# Side-chain swaps in an antibody Fv against a Leifsonia YbjN domain-containing protein

The target is a YbjN domain-containing protein from Leifsonia.

Target sequence: MLGRKEYTYDELEHARSEVVGQLAAYEVLAGTLDDPAGLAALEVFSPGFFTTMLLALDRPFVHRLHLVTGTDGNALNEVEMLVDSIINHGGVLQPSTELTLDPETSVTRIAFGEEIHLTVDQFERLAAAFFVEIEKKFIIEAAEFD

Starting Fv: VH: QVQLQESGPGLVKPSETLSLTCTVSGGSISNRADIWGWIRQPPGKGLEWIGSIYGVEFIYYNPSLKSRVTISVDTSKNQFSLKMNSMTAADTAVYYCARGRFELNPDTGRLLDPGFDYWGQGTLVTVSS VL: QSALTQPPSVSGAPGQRVAISCTGSSANIGDDNPVHWYQQLPRTAPKLLIYGRDKRASGVPDRFSGSQSGTSASLVITGLQPEDEADYFCQSYANNGLTIVFGTGTKVTVL

Backbone model:
């Protein structure tokens, strides 16, 4: 399939709403827990949940054209490398010969060779940065076409 | 553009049950990112939160009212409702329905509840003595 | 939970600065419980003014600003205008963020 050069505002807003809705549900669930067993269970549950959420974040935009995305270590590159590492490298972050990613300045700060275990804070920051980059690089807003 | 409209009786007898409905247009009540709330305001007084629906399934109430309040949602009609038992003169108020939407803040990278950004016009409910 | 505490009224002349405080407990106001502010003009529904401690809602002039520190928040109006004469309510949370608490309300009078 050829890479996509653009996405619609409706595609972006639908994807954003789905991610935000799951984060809201997670926050509500977390808010109901005040016992040690429940809090411990949430801690065990969360890394797998946010790994799945990262895959869900990426999927609507998986065909994004690399020429538009760039290779400078932006959030789109970071998500791409994390997803590739989850799918193809046993969940251990691997470097790329094509992309520049600096773990000292990346959104998640996950080091190469580190197992990928996303916290809610890491996922929220990464999702926010990801959507900023999609909007900036791929969106022609309906108001802009008036 | 989301719009909310309260409907129900404006007059309720003491000890009876108030029943109000909020009809939502221009958006879906089924969005899990949304909070749907009931807020009341006695004449000349402040705002009192009654209860809210989080993502269509989680319902939370003001502890001081919880024993006599029920909030429900009807997704097929795009509506949510309030029932309040054992009404007294102290319950005379303008009743509002409202929506809030969680936001993933692009500047901070944190999930943020934006407060109630859409309100109905309100409906006055008088409890006659 | 008790309502958040606000002064009953504040006043200022056109062009001046007024500030409205909102005080709660650590269970109500903090890093995980940001404060929102509403403006209510006479005989109208409340309108969201500031949310998430310091973000302006759409269409709100930049003369309105919010801040939050510790268990208190503040709404500041600079360049006070006659149309700012209204009631102002803060709002935060209780019960691990699951329940909502409004402030007692502040009437702003423009002299």
């Amino acid at each position: 399939m050829l890479g996509r050069k653009e996405y619609t505002y409706d595609e972006l807003e639908h994807a954003r709403s789905e991610v935000v809705g799951q984060l809201a549900a997670y926050e509500v669930l977390a808010g109901t827990l005040d016992d040690p067993a429940g809090l411990a269970a949430l801690e065990v549950f969360s890394p797998g949940f946010f790994t799945t959420m990262l895959l869900a974040l990426d999927r609507p935009f998986v065909h994004r054209l690399h020429l538009v995305t760039g290779t400078d270590g932006n959030a789109l590159n970071e998500v791409e490398m994390l997803v590739d590492s989850i799918i193809n490298h046993g969940g251990v972050l691997q470097p790329s010969t094509e992309l520049t990613l600096d773990p000292e300045t990346s959104v998640t700060r996950i080091a190469f060779g580190e197992e990928i275990h996303l916290t809610v804070d890491q996922f929220e920051r990464l999702a926010a940065a990801f959507f900023v980059e999609i909007e900036k690089k791929f969106i022609i807003e309906a108001a802009e076409f008036d | 553009q989301v719009q909310l409209q309260e409907s129900g009786p404006g007059l309720v007898k003491p000890s009876e049950t108030l029943s109000l409905t909020c009809t939502v247009s221009g958006g879906s009540i089924s969005n899990r990112a949304d909070i749907w709330g009931w807020i009341r305001q006695p004449p000349g007084k402040g705002l009192e939160w009654i209860g809210s629906i989080y993502g269509v399934e989680f319902i939370y109430y003001n502890p001081s009212l919880k024993s006599r309040v029920t909030i429900s949602v009807d997704t097929s009609k795009n509506q949510f409702s309030l029932k309040m038992n054992s009404m007294t003169a102290a319950d005379t108020a303008v009743y509002y329905c409202a929506r809030g939407r969680f936001e993933l803040n692009p500047d901070t990278g944190r999930l943020l509840d934006p407060g109630f950004d859409y309100w109905g016009q309100g409906t006055l409910v008088t409890v006659s003595s | 939970q008790s309502a958040l505490t606000q002064p009953p009224s504040v006043s200022g002349a056109p062009g001046q600065r007024v500030a409205i405080s909102c005080t709660g407990s650590s269970a109500n106001i903090g890093d995980d419980n940001p404060v929102h502010w509403y403006q209510q003009l006479p005989r109208t529904a409340p309108k969201l003014l500031i949310y998430g401690r310091d973000k302006r809602a759409s269409g709100v002039p930049d003369r309105f600003s919010g801040s939050q520190s510790g268990t208190s928040a503040s709404l500041v109006i600079t360049g006070l205008q006659p149309e700012d004469e209204a009631d102002y309510f803060c709002q935060s949370y209780a019960n691990n963020g699951l329940t909502i608490v409004f402030g007692t309300g502040t009437k702003v009078t423009v002299l």

All structures, and the effects of all swaps, are computed rather than measured.

## H:Arg32Lys, H:Leu104Val and H:Asn105Leu

The first design makes three swaps in the starting Fv, the initial baseline. (H: and L: mark the heavy and light chains, target residues have no prefix, and each chain is numbered sequentially.) H:Leu104Val shortens a CDR-H3 leucine that rests on Glu124, Ala127 and Ala128. H:Arg32Lys and H:Asn105Leu replace residues that graze Gly21 and Ala128, respectively.

With these swaps in place, predicted binding falls sharply. No reliable bound arrangement emerges, so contacts cannot show which swap is responsible.

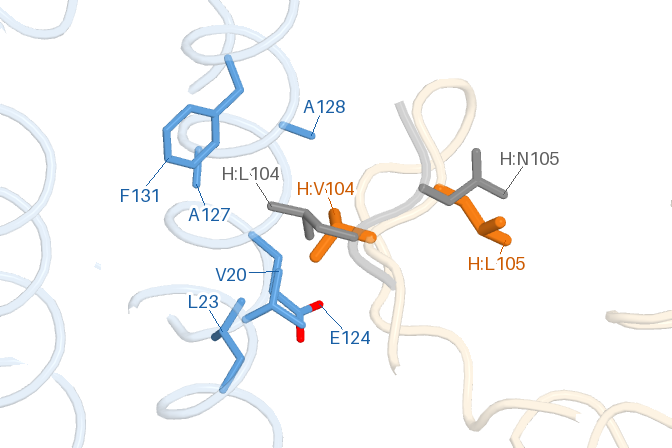
H:Leu104Val and H:Asn105Leu near Glu124, Ala127 and Ala128, with old side chains gray, new ones orange and target residues blue. The close-ups each come from a single predicted structure, whose polar contacts are dashed; only those that persist from model to model count as bonds in the text.

## H:Arg32Leu and H:Asn105Asp

H:Arg32Leu removes a positive charge from CDR-H1 beside Gly21, while H:Asn105Asp adds a negative one where CDR-H3 brushes Ala128.

Predicted binding after these swaps is stronger, and the design becomes the baseline. H:Leu32 settles against Gly21, whereas H:Asp105 remains peripheral. Hydrogen bonds from H:Asn31 to Ser17 and from L:Asn96 to the Gly31 backbone disappear. A helical glycine leaves a shallow surface that leucine may cover well, although the aspartate could also contribute.

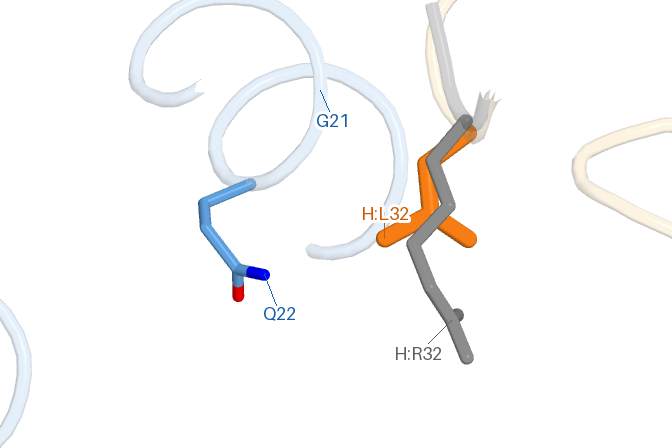
H:Arg32Leu beside Gly21 and Gln22.

## H:Leu104Thr and H:Leu111Phe

H:Leu104Thr puts a small polar residue where leucine meets Glu124, Ala127 and Ala128. H:Leu111Phe enlarges another CDR-H3 leucine, which lies against Leu23 and Glu27 and hydrogen-bonds through its backbone to Glu124.

The computed effect on binding, judged against the baseline, is a large reduction. The Fv cannot be placed with confidence. Lost hydrophobic surface at H:104 and crowding at H:111 are both possible causes.

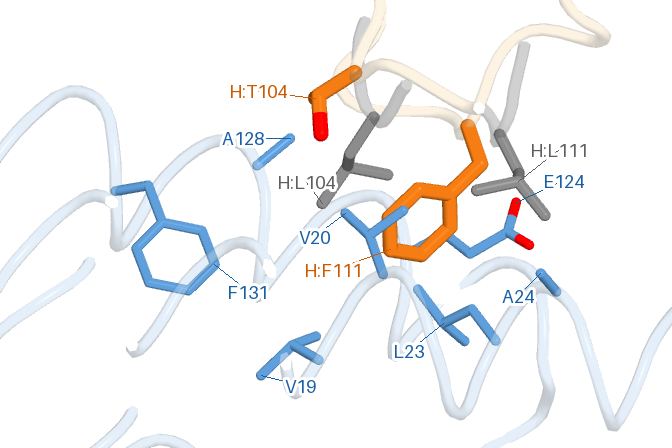
H:Leu111Phe and H:Leu104Thr, overlaid on the earlier pose, near Leu23, Glu124 and Ala128.

## H:Phe102Trp and L:Leu98Phe

H:Phe102Trp widens the CDR-H3 ring that covers Ala24. L:Leu98Phe introduces a ring where CDR-L3 meets Gly31 and Thr32.

Under this variant, interaction with the target is expected to be essentially unaffected, and neither swap is kept. H:Trp102 still covers Ala24, and L:Phe98 retains Gly31 while exchanging Thr32 for Val28. Both sites seem to accept a larger hydrophobic group without evident benefit.

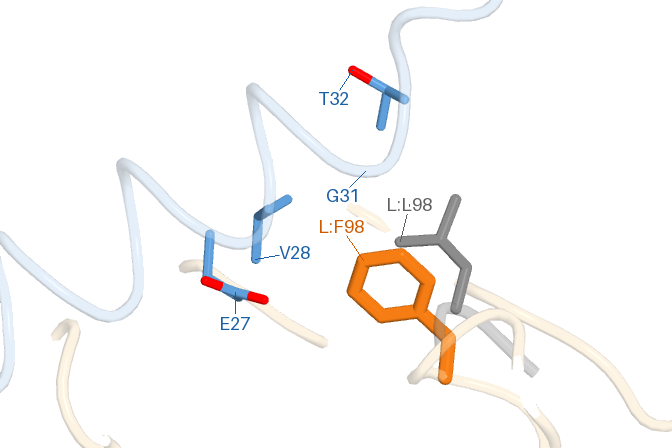
L:Leu98Phe beside Val28, Gly31 and Thr32.

## H:Ala33Leu, H:Leu104Glu and L:Leu98Ser

H:Ala33Leu enlarges a CDR-H1 residue resting on Val20. H:Leu104Glu brings a charge to the contact with Glu124, Ala127 and Ala128, and L:Leu98Ser trims the side chain covering Gly31 and Thr32.

What this variant does to predicted binding is reduce it greatly, leaving no dependable model of the complex. A carboxylate near Glu124 may be repelled and would be costly to bury against alanines, but either companion swap could also do harm.

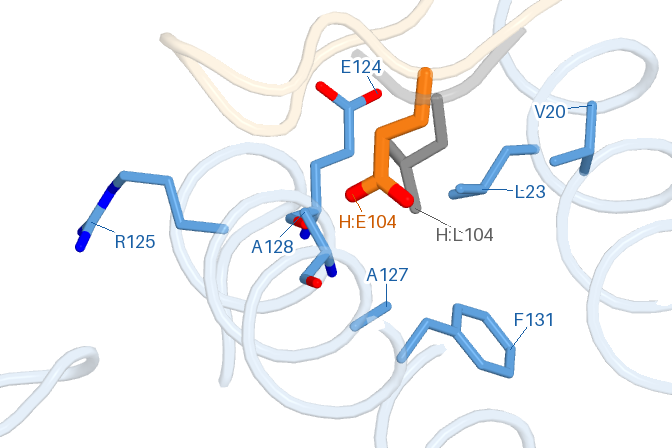
H:Leu104Glu, overlaid on the earlier pose, near Glu124, Ala127 and Ala128.

## H:Tyr60Phe and H:Gly115Ser

H:Tyr60Phe removes the hydroxyl from a CDR-H2 residue that just reaches Thr32. H:Gly115Ser alters a CDR-H3 position with no persistent target contact.

With both in place, predicted binding rises, and the pair enters the baseline. Neither new residue engages the target steadily, so contacts do not explain the gain. An indirect effect on loop shape is possible.

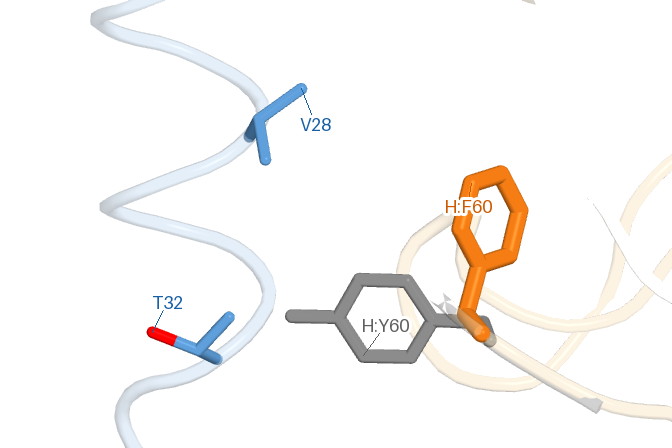
H:Tyr60Phe with Val28 and Thr32.

## H:Tyr54Ile and H:Leu111Tyr

H:Tyr54Ile replaces a CDR-H2 tyrosine that hydrogen-bonds to the backbone of Gly21 and Ala25 and lies across Ala24, Ala25 and Val28. H:Leu111Tyr replaces the leucine now touching Leu23, Ala24 and Glu27.

Modelled binding after these swaps is much weaker. H:Ile54 reaches only Val28. H:Tyr111 keeps the backbone bond to Glu124 but sits against Val20, Leu23, Glu124 and Ala128. Other residues gain contacts with Val20 and Ala25, while H:Leu32 leaves Gly21 and H:Leu104 leaves Glu124 and Ala127. Isoleucine cannot reproduce the tyrosine's hydrogen bonds, and the ring at H:111 may displace H:Leu104.

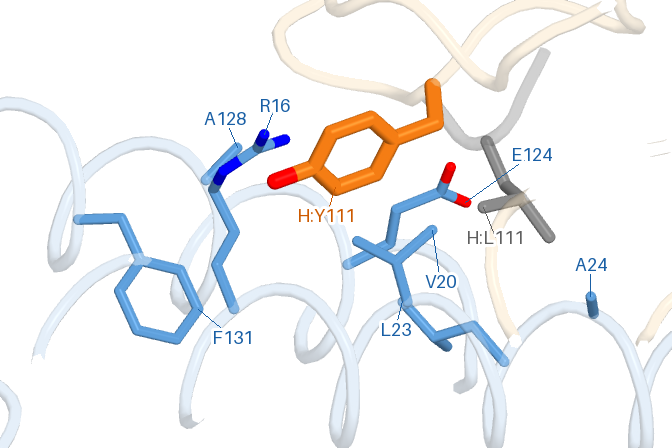
H:Leu111Tyr among Val20, Leu23, Glu124 and Ala128.

## H:Leu104Tyr and H:Gly109Asn

H:Leu104Tyr places a ring at the contact with Glu124, Ala127 and Ala128. H:Gly109Asn adds a side chain to a CDR-H3 glycine whose backbone hydrogen-bonds to that of Arg125.

The predicted effect on binding, relative to the baseline, is a steep reduction. H:Tyr104 meets Val20 and Ala128, and H:Asn109 leans on Arg125 and Ala128 without the backbone bond. H:Leu111 trades Glu27 for Val20, suggesting that the added bulk shifts the seating of the loop.

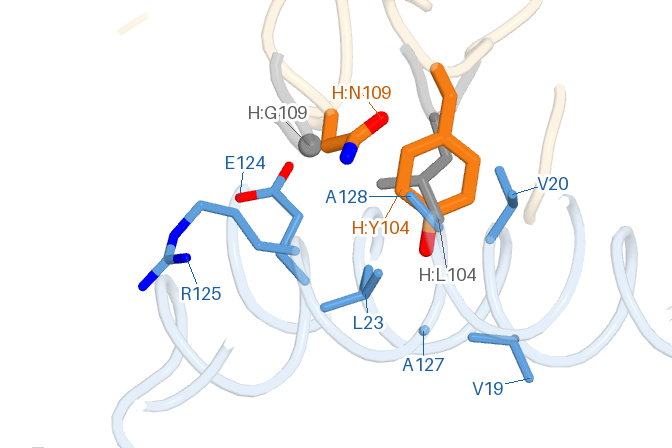
H:Leu104Tyr and H:Gly109Asn near Val20, Arg125 and Ala128.

## H:Ala33Gly and H:Phe102Leu

H:Ala33Gly deletes a methyl group that now only skims Val20 and Gly21. H:Phe102Leu removes the ring over Ala24.

Under this variant, interaction is predicted to be strongly disfavoured. H:Gly33 grazes Ser17 and Val20, while H:Leu102 touches Val20 and Ala24 and forms a backbone hydrogen bond to Arg16. H:Phe58 gains Ala25, and H:Leu104 and H:Leu111 gain Val20, but H:Leu32 loses Gly21 and H:Leu111 loses Glu27. The new contacts probably reflect a shifted, poorer fit, which either swap could cause.

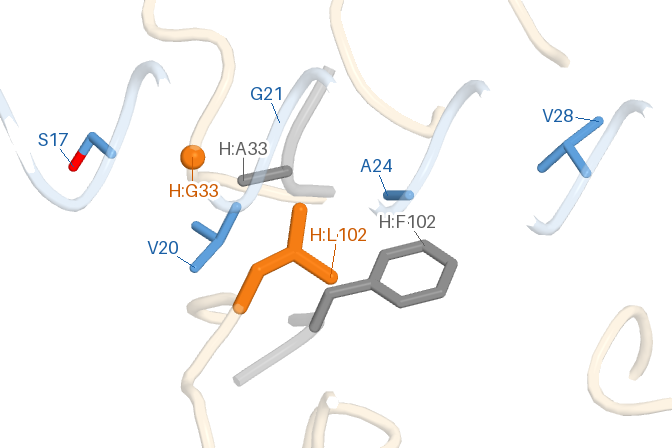
H:Phe102Leu and H:Ala33Gly near Ser17, Val20 and Ala24.

## H:Phe58Tyr and H:Leu111Met

H:Phe58Tyr adds a hydroxyl to the CDR-H2 ring on Val28 and Thr32. H:Leu111Met puts an unbranched chain where leucine meets Leu23, Ala24 and Glu27.

Relative to the baseline, this variant reduces predicted binding. H:Tyr58 keeps the same partners. H:Met111 adds packing against Val20 and Glu124 but lacks the backbone bond to Glu124, and L:Asn96 and L:Leu98 lose Gly31 and Thr32, respectively. These losses may outweigh the methionine's longer reach, though the hydroxyl's share is unknown.

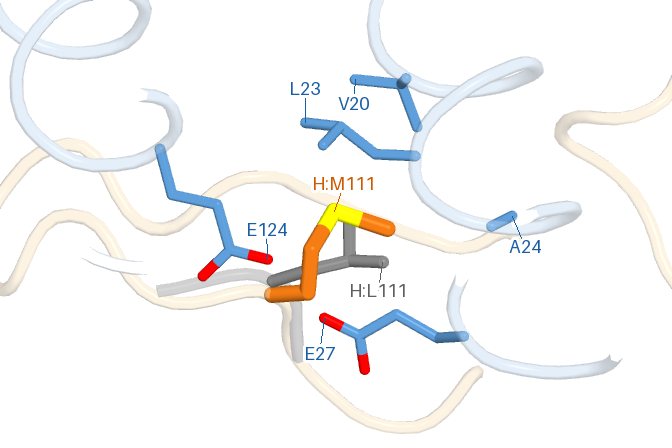
H:Leu111Met among Val20, Leu23, Glu27 and Glu124.

## H:Pro106Leu, L:Asn28Tyr and L:Arg53Ala

H:Pro106Leu replaces a CDR-H3 proline in marginal contact with Ala128 and Val132. L:Asn28Tyr in CDR-L1 and L:Arg53Ala in CDR-L2 change residues with no stable target contact.

With these swaps in place, computed binding rises, and all three are carried forward. H:Leu106 now rests on Ala128 and Val132, although H:Leu104 gives up Glu124. Better coverage of this hydrophobic helical patch is a plausible cause. The new light-chain residues still make no lasting contact, but they could help indirectly.

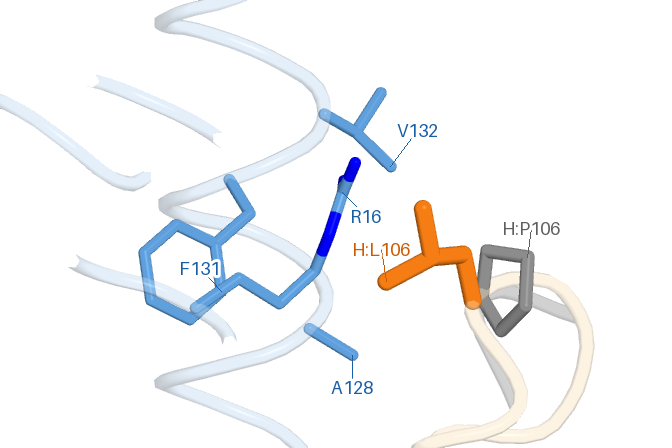
H:Pro106Leu beside Ala128, Phe131 and Val132.

## H:Tyr54Ile and H:Leu104Gly

H:Tyr54Ile again removes the tyrosine bonded to Gly21 and Ala25. H:Leu104Gly deletes the side chain now lying on Ala127, Ala128 and Phe131.

Binding after these swaps is predicted to be far weaker, and the position of the Fv becomes uncertain. The design probably loses its hold on both helical segments of the site at once.

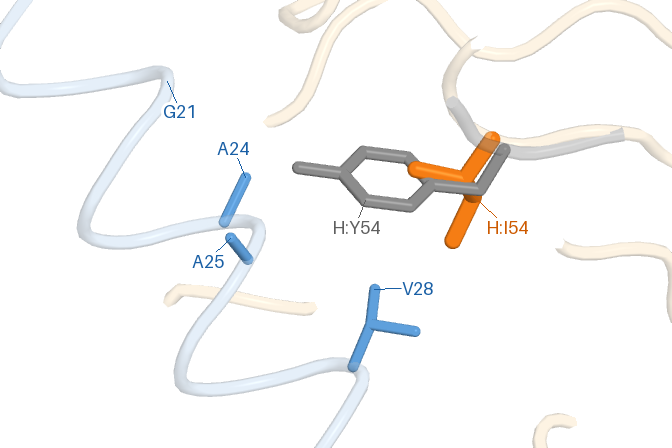
H:Tyr54Ile, overlaid on the earlier pose, with Gly21, Ala24, Ala25 and Val28.

## H:Phe102Leu and H:Leu104Tyr

H:Phe102Leu takes a ring away from Ala24, while H:Leu104Tyr adds one at the contact with Ala127, Ala128 and Phe131.

Judged against the baseline, the modelled effect on binding is a large reduction. H:Leu102 moves to Val20, and H:Tyr104 again meets Val20 and Ala128. H:Asn31 bonds to Ser17, H:Ala33 gains Val20 and H:Phe60 gains Val28, but H:Tyr54 loses its hydrogen bonds and its packing on Ala25. A change of shape in CDR-H3 thus appears to unseat CDR-H2 as well.

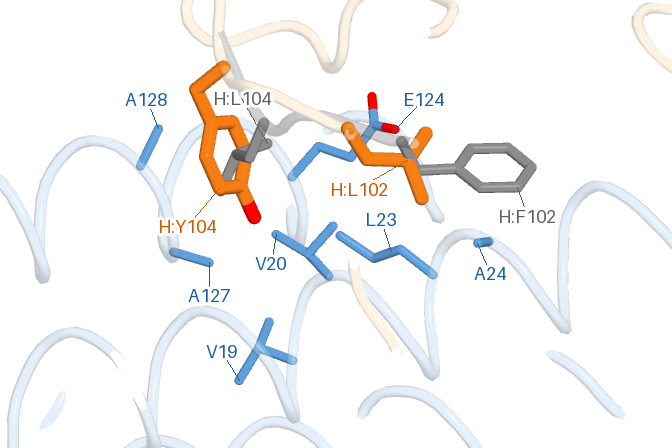
H:Leu104Tyr and H:Phe102Leu near Val20, Ala24 and Ala128.

## H:Glu103Lys, H:Gly109Ala and H:Leu111Pro

H:Glu103Lys reverses a CDR-H3 charge that has no regular target partner. H:Gly109Ala and H:Leu111Pro alter the residues whose backbones bond to Arg125 and Glu124, the leucine also touching Leu23 and Glu27.

What this variant is expected to do to binding is reduce it severely, and no trustworthy pose results. Proline lacks an amide hydrogen and alanine permits fewer conformations than glycine, so the loop may be unable to present its backbone as before. The charge reversal may also matter.

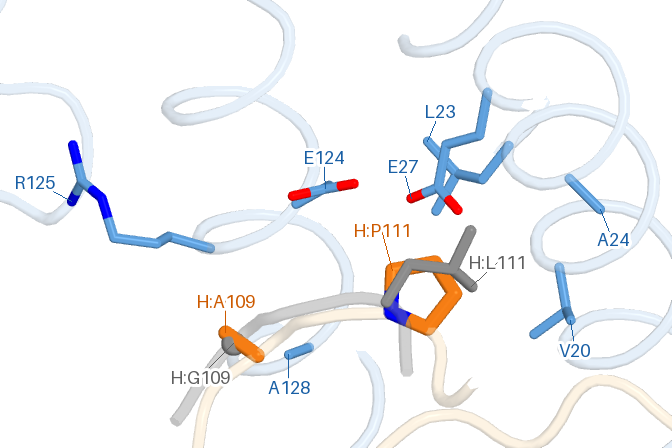
H:Leu111Pro and H:Gly109Ala near Leu23, Glu27, Glu124 and Arg125.

## H:Tyr54Asn, H:Gly109His and H:Leu111Val

H:Tyr54Asn shortens the residue bonded to Gly21 and Ala25, H:Gly109His enlarges the glycine bonded to Arg125, and H:Leu111Val trims the leucine on Leu23 and Glu27.

With these swaps in place, predicted binding falls far below the baseline. H:Asn54 touches only Val28, H:Val111 touches only Leu23, and H:His109 lies against Arg125 and Ala128. None retains its predecessor's hydrogen bonding. H:Val56 gains Ala25, but H:Leu104 leaves Ala127 and Phe131. The decline probably reflects these combined losses.

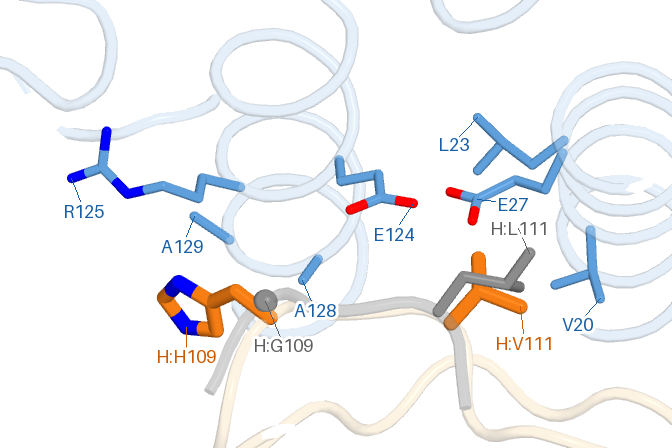
H:Leu111Val and H:Gly109His near Leu23, Arg125 and Ala128.

## The final design and what the target favours

The best design combines H:Arg32Leu, H:Tyr60Phe, H:Asn105Asp, H:Pro106Leu, H:Gly115Ser, L:Asn28Tyr and L:Arg53Ala. Its predicted binding is far better than that of the starting Fv, and its interface is modelled with confidence.

Final Fv: VH: QVQLQESGPGLVKPSETLSLTCTVSGGSISNLADIWGWIRQPPGKGLEWIGSIYGVEFIFYNPSLKSRVTISVDTSKNQFSLKMNSMTAADTAVYYCARGRFELDLDTGRLLDPSFDYWGQGTLVTVSS VL: QSALTQPPSVSGAPGQRVAISCTGSSAYIGDDNPVHWYQQLPRTAPKLLIYGADKRASGVPDRFSGSQSGTSASLVITGLQPEDEADYFCQSYANNGLTIVFGTGTKVTVL

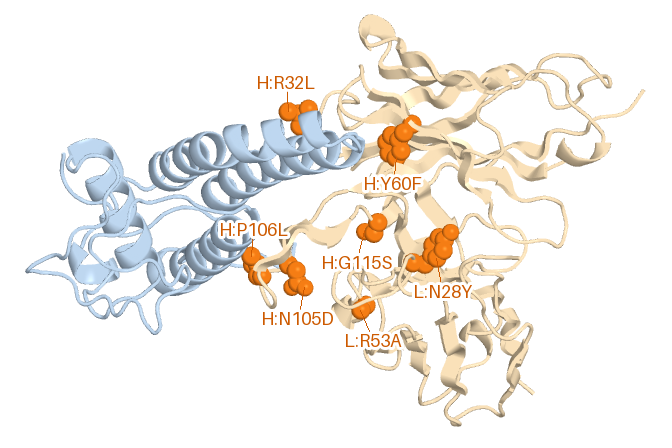
The final complex, with the target pale blue, the binder pale orange and side chains that differ from the start as orange spheres.

The predictions favour closely fitted hydrophobic side chains over the target's small helical residues, supported by hydrogen bonds involving backbone atoms. Because every design changes several residues, the preference at each position is an inference.

In CDR-H3, they favour leucine at H:104 against Ala127, Ala128 and Phe131, at H:106 against Ala128 and Val132, and at H:111 against Leu23 and Glu27. H:Gly109 and H:Leu111 supply backbone bonds to Arg125 and Glu124, and an aromatic ring suits H:102 over Ala24. Along the stretch from Gly21 to Thr32, H:Tyr54 provides both packing and hydrogen bonds, accompanied by H:Leu32 on Gly21, H:Phe58 on Val28 and Thr32, and L:Asn96 and a hydrophobic L:98 at Gly31.

The predictions disfavour designs that put smaller, polar or aromatic residues at H:104, replace H:Leu111 or H:Tyr54, add a side chain at H:109, or remove the ring at H:102. They favour leaving this core intact and extending hydrophobic contact at its edges.